A lone tryptophan sits among the charged helical side chains of this site on the target, a GreA/GreB N-terminal domain-containing transcription elongation factor protein from Candidatus Daviesbacteria. The binder is an antibody Fv, with its heavy chain (HC) and light chain (LC) each numbered sequentially. All structures here are predicted, and every binding outcome is computed from them rather than measured.

Target: MDKLTQEKLKMWQGKLQKLEDEYKVIMLKRGEAIAMGDLSENAAFQMLDEDAGTYRVRIDEVKSIISKIEKGIK

Starting design: VH: QVQLVQSGAEVKKPGSSVKVSCKASGYTFTDDAISWVRQAPGQGLEYLGYIDPEDGTANYNEKFKGRVTITADKSTSTAYMELSSLRSEDTAVYYCARGFLFEGLIIGLYVWGQGTMVTVSS VL: DVVMTQSPLSLPVTLGQPASISCRSSQSLVDSDGENLLNWFQQRPGQSPRRLIYKASNRVSGVPDRFSGSGSGTDFTLKISRVEAEDVGVYYCMQNLEVLLTFGQGTKLEIK

A model of the two together, with the target as the first chain:
Amino acid sequence: MDKLTQEKLKMWQGKLQKLEDEYKVIMLKRGEAIAMGDLSENAAFQMLDEDAGTYRVRIDEVKSIISKIEKGIK
Amino acid sequence: QVQLVQSGAEVKKPGSSVKVSCKASGYTFTDDAISWVRQAPGQGLEYLGYIDPEDGTANYNEKFKGRVTITADKSTSTAYMELSSLRSEDTAVYYCARGFLFEGLIIGLYVWGQGTMVTVSS
Amino acid sequence: DVVMTQSPLSLPVTLGQPASISCRSSQSLVDSDGENLLNWFQQRPGQSPRRLIYKASNRVSGVPDRFSGSGSGTDFTLKISRVEAEDVGVYYCMQNLEVLLTFGQGTKLEIK
């Protein structure tokens, strides 16, 4: 793997780690909201749940990019 | 909370210009590209182009090349779309949306702004 | 430019019945990794679009499982197994194989 490809891989792996860390924070806060009671009218839970969904998709897409870099394909 | 908040509605005369802002919050602004998409009343979605906030590189739909300028200000985490020489057919809701940029390709449009109505009338 | 063609453009559906929307591209949407770079968006009345499906068949988290995407190459389908009142809106397919993103014309789903 050449130096330029290794630098790209490191950069995208950093993006993935950042997304995963932020996702963990979202999920922790979501769990705290669940523990506090009725979720059907809880605006904070609804926003956290939407954020979590967005992060899961973004993580999947970054993993696909990393896979392409590792395989040497586009 | 990740949010893209756009500037308010605009009413413009033909031949003038409009500049719509899109303020990002809740993430590192330079991590994603900002795309611009418009929708004329009762019509479908039309892609205008994107900006990579990291290096300021923009890419445009050739249909609008020469009339559209897309920029970003890292210090305010704000992207801008300016459309010049306005015509009545430019009346539309203008959206910003963020996605990953990889090798010139946009991946996802996974967060959208609320839209900005631009009305061009004489 | 990759031309995306949807059918039907108007889709009145009885509540609780299935709905099916077709999207055809002017060229294959398969990338070098074998993935189909086709997305489905929903736009409810008065709202911004939101993504439902990516890579032709992957449901975005939080999207109800009554939504499914299928197809490959140039022919793609979005299905709703049982239409709910909240599903009213316009559905768009979009390709992201090329730098210039292009959308289908949209399919307006209404409850009749």

At the start, HC Phe100 and Phe102 in CDR-H3 lie against that tryptophan, target Trp12. Around them, binder carboxylates pair with target Lys8, Lys18, Lys68 and Lys71, while LC Arg51 and Lys55 pair with target Glu61 and Asp60. Each candidate is built on the best design so far and compared with it.

Should HC Tyr110→Phe bind worse than the starting design? Result: No, it should bind about the same, and is not kept. Without its hydroxyl, this CDR-H3 ring leaves target Thr54 but still rests on target Arg58, so the hydroxyl seems dispensable.

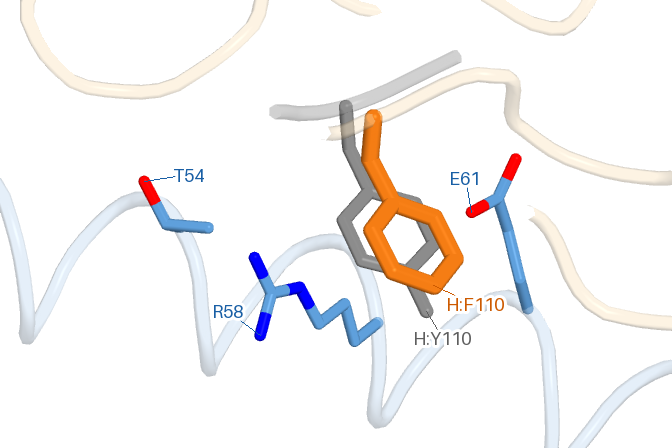
HC Tyr110→Phe is shown with the old side chain gray, the new one orange, and target Thr54, Arg58 and Glu61 blue. In every panel, a dashed line is a polar contact in that particular model; only those that persist from model to model count as bonds in the text.

Would LC Val99→Ala strengthen the grip? Result: No, predicted binding stays roughly where it was, and valine remains. Neither side chain at this CDR-L3 position makes lasting contact with the target.

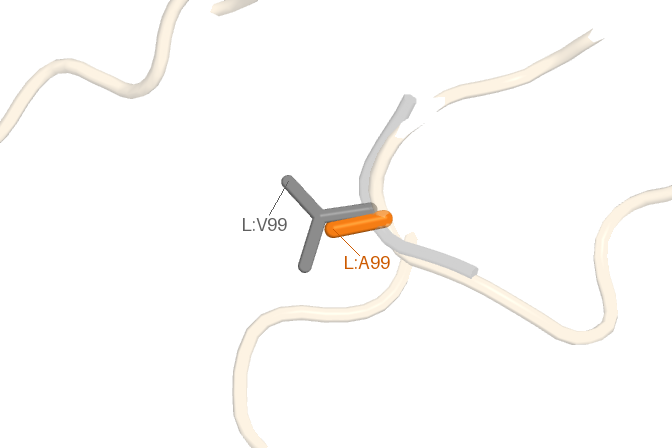
LC Val99→Ala has no target residue near enough to draw.

Does LC Ser32→Gln hurt binding? Result: No, it is predicted to help greatly, and is carried forward. Both residues hydrogen-bond from CDR-L1 to the backbone of target Lys74, but the longer glutamine also lies against target Ile73. That added packing plausibly explains the gain, even as HC Phe100 and Tyr110 lose touch with target Leu19 and Thr54.

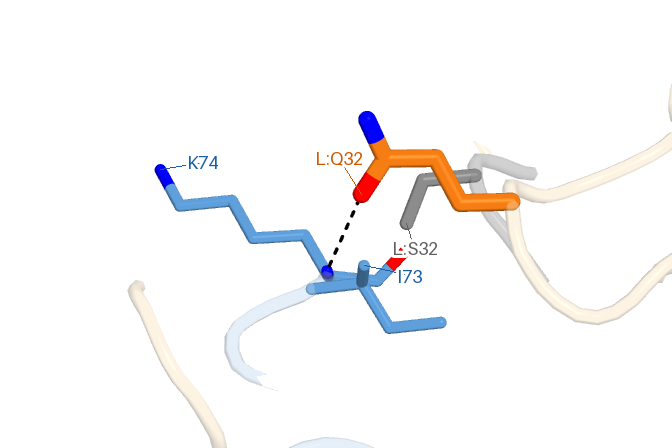
LC Ser32→Gln appears beside target Ile73 and Lys74.

Should HC Leu101→Tyr + HC Gly108→Arg bind worse than the best design so far? Result: Yes, far worse in the prediction. The original CDR-H3 residues only graze target Trp12 and Glu61, respectively, and the candidate cannot be placed reliably on the target. The added bulk may disturb the loop, but neither substitution can be blamed alone.

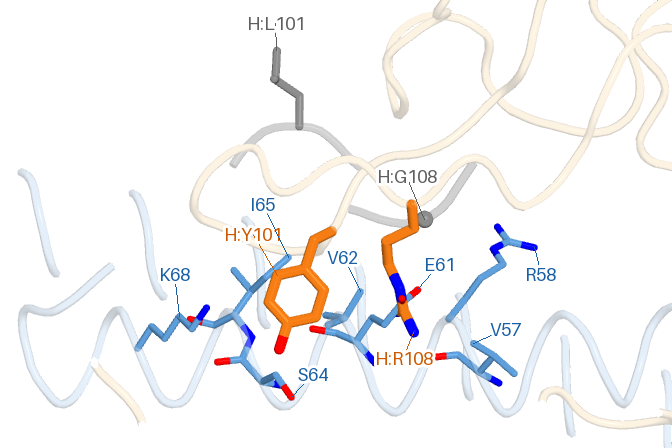
HC Leu101→Tyr + HC Gly108→Arg is laid onto the earlier design's pose, near target residues including Arg58, Glu61 and Ile65.

Would HC Tyr110→Phe strengthen the grip now that LC Gln32 is present? Result: No, modelled binding hardly moves, and tyrosine stays. Either ring leans on target Arg58.

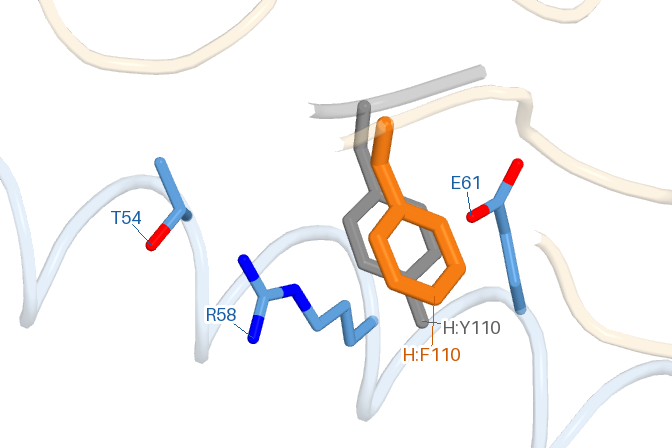
HC Tyr110→Phe is drawn with target Thr54, Arg58 and Glu61.

Does HC Tyr110→Thr hurt binding? Result: No, predicted binding is essentially unchanged, and the candidate is set aside. Threonine still reaches target Arg58. HC Asp31 and Asp32 gain salt bridges to target Lys15 and Arg58, while LC Tyr54 leaves target Glu61, so gains and losses may cancel.

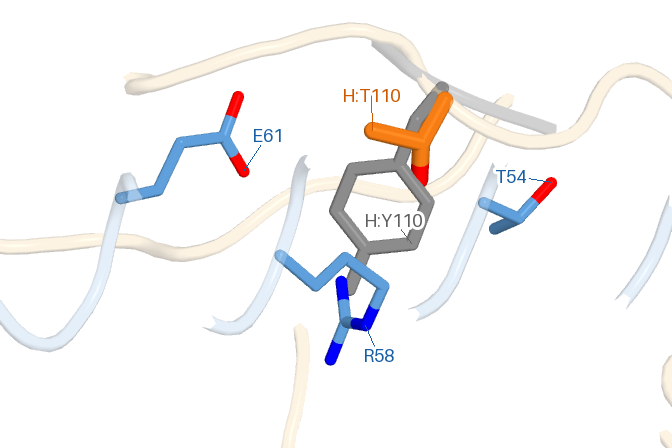
HC Tyr110→Thr appears with target Thr54, Arg58 and Glu61.

Should HC Arg98→Trp + HC Phe100→Val bind worse? Result: Yes, it is expected to bind worse. Tryptophan replaces a positive charge close to target Arg58 with packing, which looks attractive. Valine, however, holds only target Trp12, giving up Arg58, Glu61 and Val62, and LC Gln32 loses its hydrogen bond. The effects of these CDR-H3 substitutions cannot be separated.

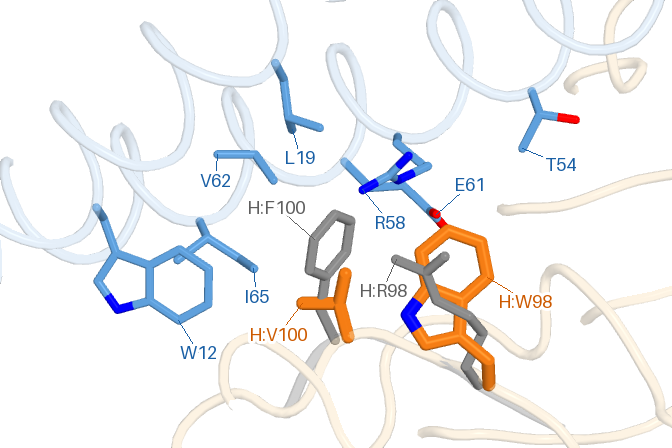
HC Arg98→Trp + HC Phe100→Val is shown among target residues including Trp12, Arg58, Glu61 and Val62.

Would HC Glu103→Asp strengthen the grip? Result: No, it weakens the predicted grip. The shorter acid in CDR-H3 keeps the salt bridge to target Lys8 but no longer rests on target Lys74, whose backbone also loses its bond to LC Gln32. Reach seems to matter even when charge is preserved.

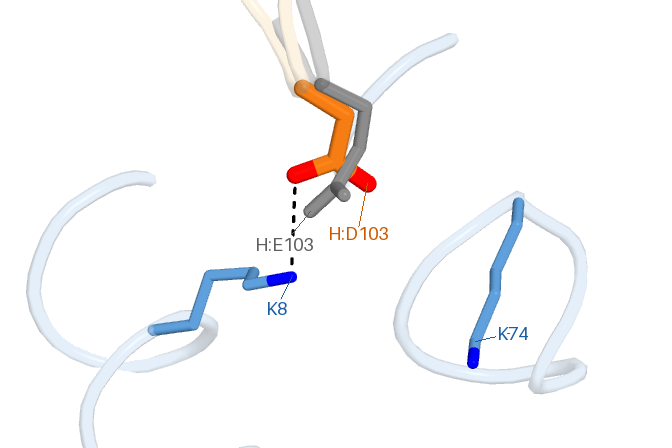
HC Glu103→Asp is drawn with target Lys8 and Lys74.

Does LC Lys55→His hurt binding? Result: Yes, it hurts computed binding. In CDR-L2, lysine forms a salt bridge with target Asp60 and a hydrogen bond with target Ser64. Histidine, shorter and mostly uncharged, merely brushes that serine, which probably accounts for the loss.

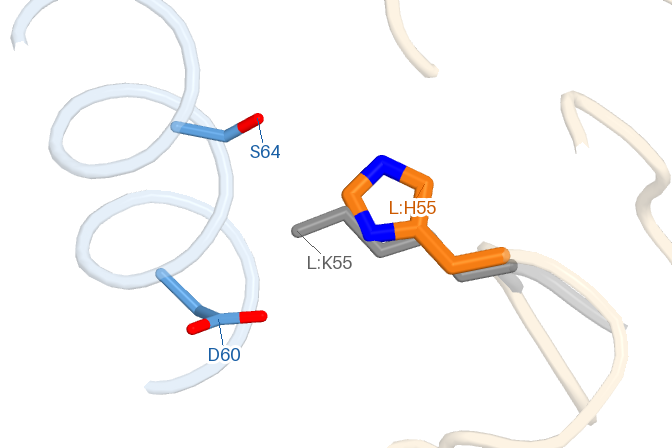
LC Lys55→His appears beside target Asp60 and Ser64.

Should HC Phe100→Ile bind worse? Result: No, it should bind better, and becomes the best design so far. Isoleucine stays against target Trp12 and Arg58 but releases target Glu61 and Val62. Losing contacts does not explain a gain, though a compact hydrophobic side chain may fit more easily between the helices.

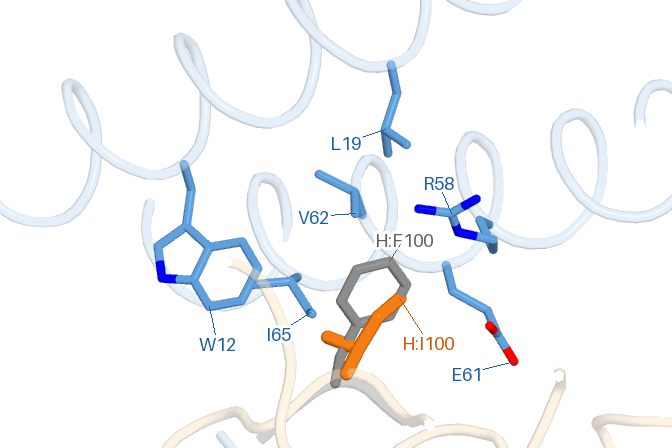
HC Phe100→Ile is shown among target residues including Trp12, Arg58, Glu61 and Val62.

Would LC Ser61→Gln strengthen the grip? Result: No, predicted binding stays about level, and serine remains. Both CDR-L2 residues sit against target Gly53, and the extra length finds no new partner.

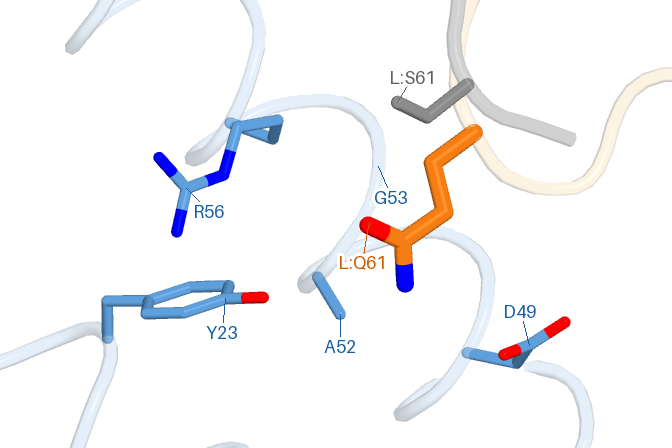
LC Ser61→Gln is drawn near target residues including Ala52, Gly53 and Arg56.

Does HC Leu101→Asn + HC Tyr110→Phe hurt binding? Result: No, the pair is predicted to help, and both are carried forward. Asparagine only skims target Trp12, as leucine does. Phenylalanine stays on target Arg58 but gives up tyrosine's hydrogen bond to it and the contact with target Thr54, while LC Tyr54 regains target Glu61. Phenylalanine's earlier neutrality hints at a role for asparagine, but the background has changed and neither is isolated here.

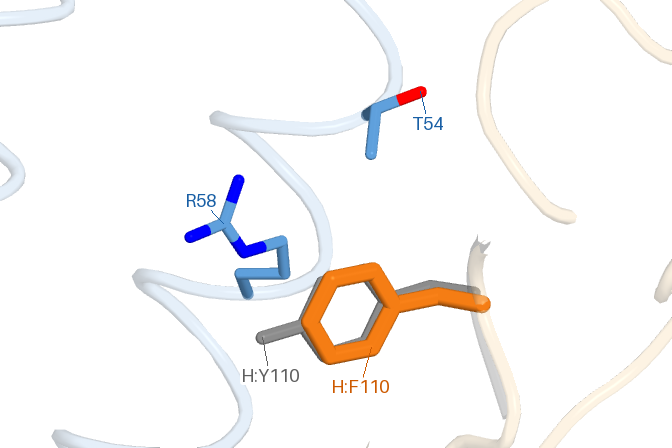
HC Tyr110→Phe appears with target Thr54 and Arg58.

Should the reversal HC Ile100→Phe bind worse? Result: Yes, it is computed to bind worse. Isoleucine now touches only target Trp12, and the ring adds target Arg58, Glu61 and Val62. Yet HC Asp32 loses its salt bridge to target Arg58, so the ring's broader contact may come at a neighbour's expense.

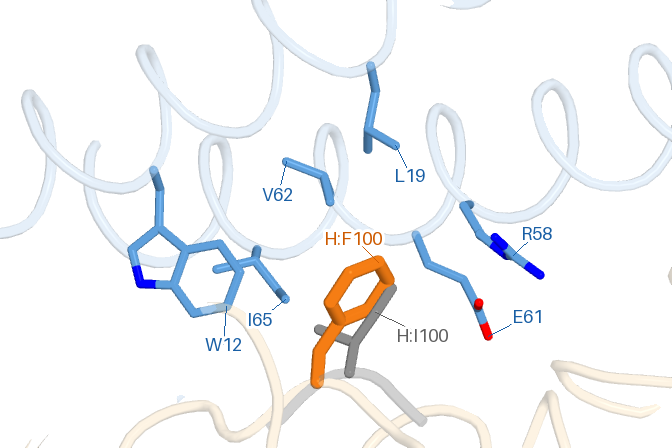
HC Ile100→Phe is shown among target residues including Trp12, Arg58, Glu61 and Val62.

Would HC Glu103→Gln strengthen the grip? Result: No, the modelled grip weakens. The salt bridge to target Lys8 becomes a hydrogen bond, and LC Gln32 again lets go of the target Lys74 backbone. Since length is preserved, charge appears to matter too.

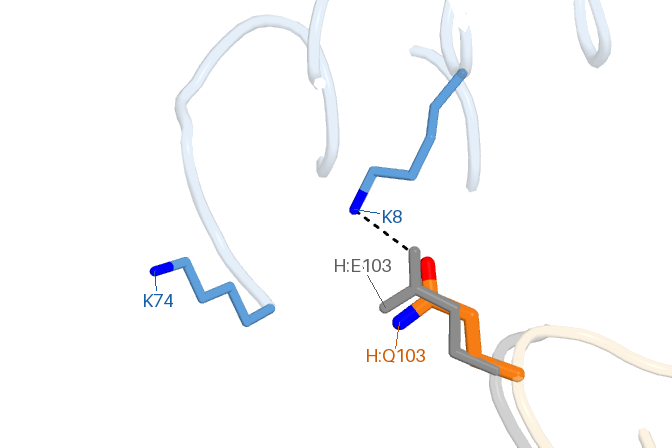
HC Glu103→Gln is drawn with target Lys8 and Lys74.

Does HC Gly104→Asp hurt binding? Result: Yes, predicted binding suffers. Neither residue holds the target steadily, and the shifts elsewhere, including new polar contacts to target Lys68 and Lys74, offer no clear explanation. CDR-H3 may need glycine's backbone freedom here.

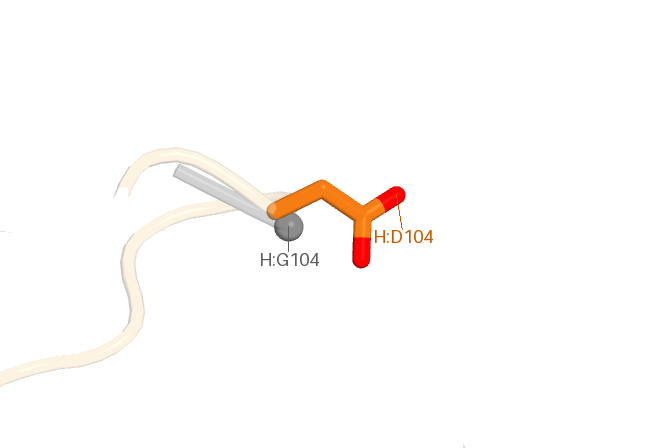
HC Gly104→Asp has no target residue close enough to show.

Should HC Phe110→Ile bind worse? Result: Yes, it should bind far worse. Isoleucine keeps target Arg58 and adds target Thr54, while LC Tyr54 leaves target Glu61. These contacts do not explain so large a drop, since threonine, also branched and non-aromatic, is tolerated in an earlier background despite the same loss.

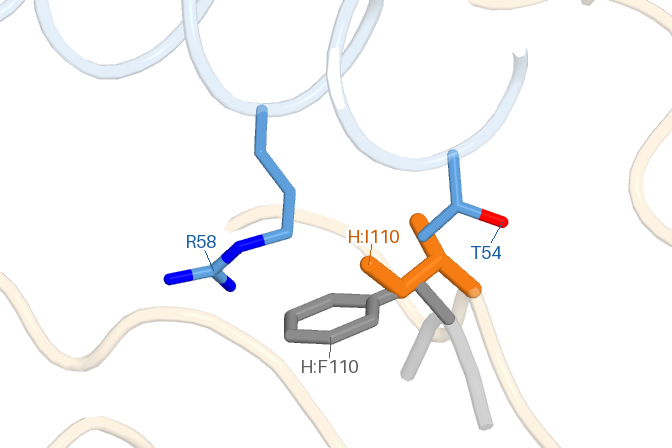
HC Phe110→Ile appears beside target Thr54 and Arg58.

Would LC Gln32→Ile strengthen the grip? Result: No, it is predicted to loosen it. Isoleucine still meets target Ile73, but its side chain cannot hydrogen-bond to the target Lys74 backbone, and LC Asp33 slips off target Ile73. The position seems to reward packing and a polar tip together.

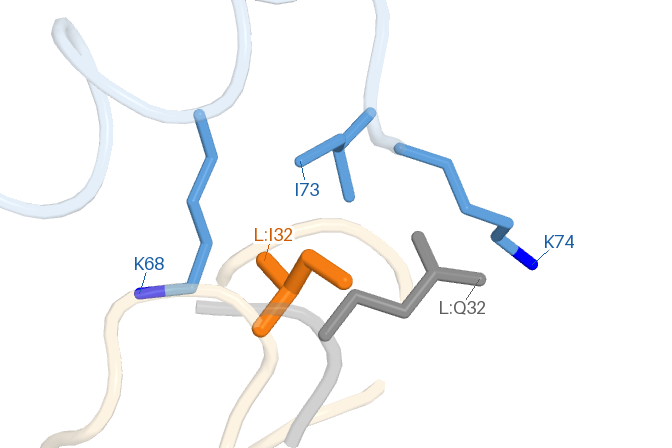
LC Gln32→Ile is shown with target Lys68, Ile73 and Lys74.

Does LC Asp33→Gly + LC Lys55→Arg hurt binding? Result: No, computed binding is essentially unchanged, and the pair is not kept. Glycine in CDR-L1 gives up the salt bridge to target Lys71 and nearly all packing on target Lys68 and Ile73. Arginine keeps the bridge to target Asp60 but not the bond to target Ser64. The lost contacts may be dispensable, or the substitutions may offset each other.

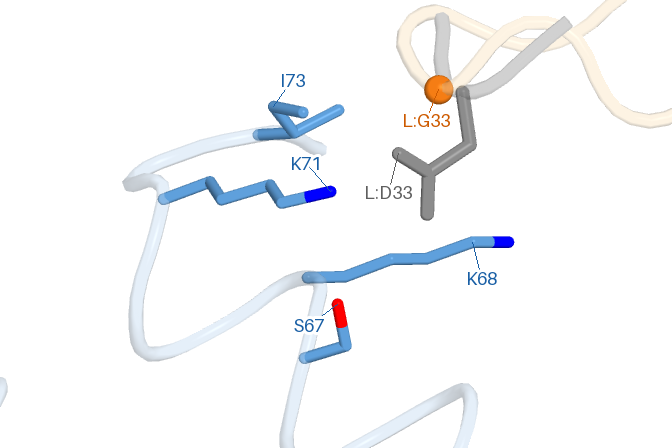
LC Asp33→Gly is drawn with target Ser67, Lys68, Lys71 and Ile73.

The best design overall carries HC Phe100→Ile + HC Leu101→Asn + HC Tyr110→Phe + LC Ser32→Gln. It is predicted to bind far better than the start, with a confidently modelled interface.

Final design: VH: QVQLVQSGAEVKKPGSSVKVSCKASGYTFTDDAISWVRQAPGQGLEYLGYIDPEDGTANYNEKFKGRVTITADKSTSTAYMELSSLRSEDTAVYYCARGINFEGLIIGLFVWGQGTMVTVSS VL: DVVMTQSPLSLPVTLGQPASISCRSSQSLVDQDGENLLNWFQQRPGQSPRRLIYKASNRVSGVPDRFSGSGSGTDFTLKISRVEAEDVGVYYCMQNLEVLLTFGQGTKLEIK

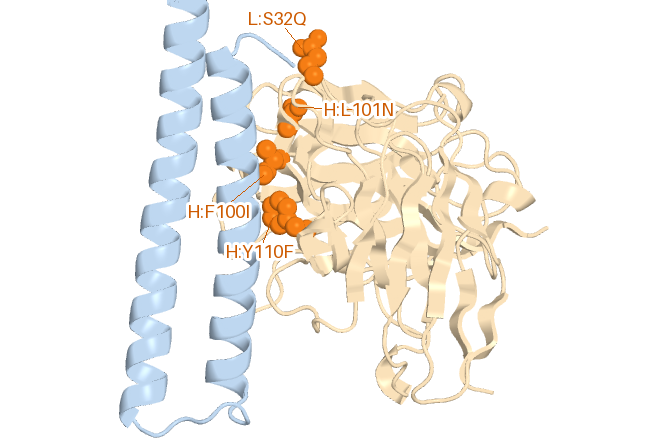
The final complex shows the target pale blue, the binder pale orange, and side chains that differ from the start as orange spheres.

The predictions favor a hydrophobic CDR-H3 centre: compact HC Ile100 on target Trp12, HC Phe102 on target Trp12, Ile65 and Ile69, and HC Ile107 on target Glu61 and Ile65, although the last two positions are never varied. HC Phe110 covers target Arg58 and is favored together with HC Asn101.

Around that centre, they favor polar side chains with enough reach: glutamine at LC 32 for target Ile73 and the Lys74 backbone, glutamate at HC 103 for target Lys8, and a long positive side chain at LC 55 for target Asp60. They disfavor phenylalanine at HC 100, a shorter or neutral residue at HC 103, aspartate at HC 104, isoleucine at HC 110 or LC 32, histidine at LC 55, and enlarging HC 101 and 108 together.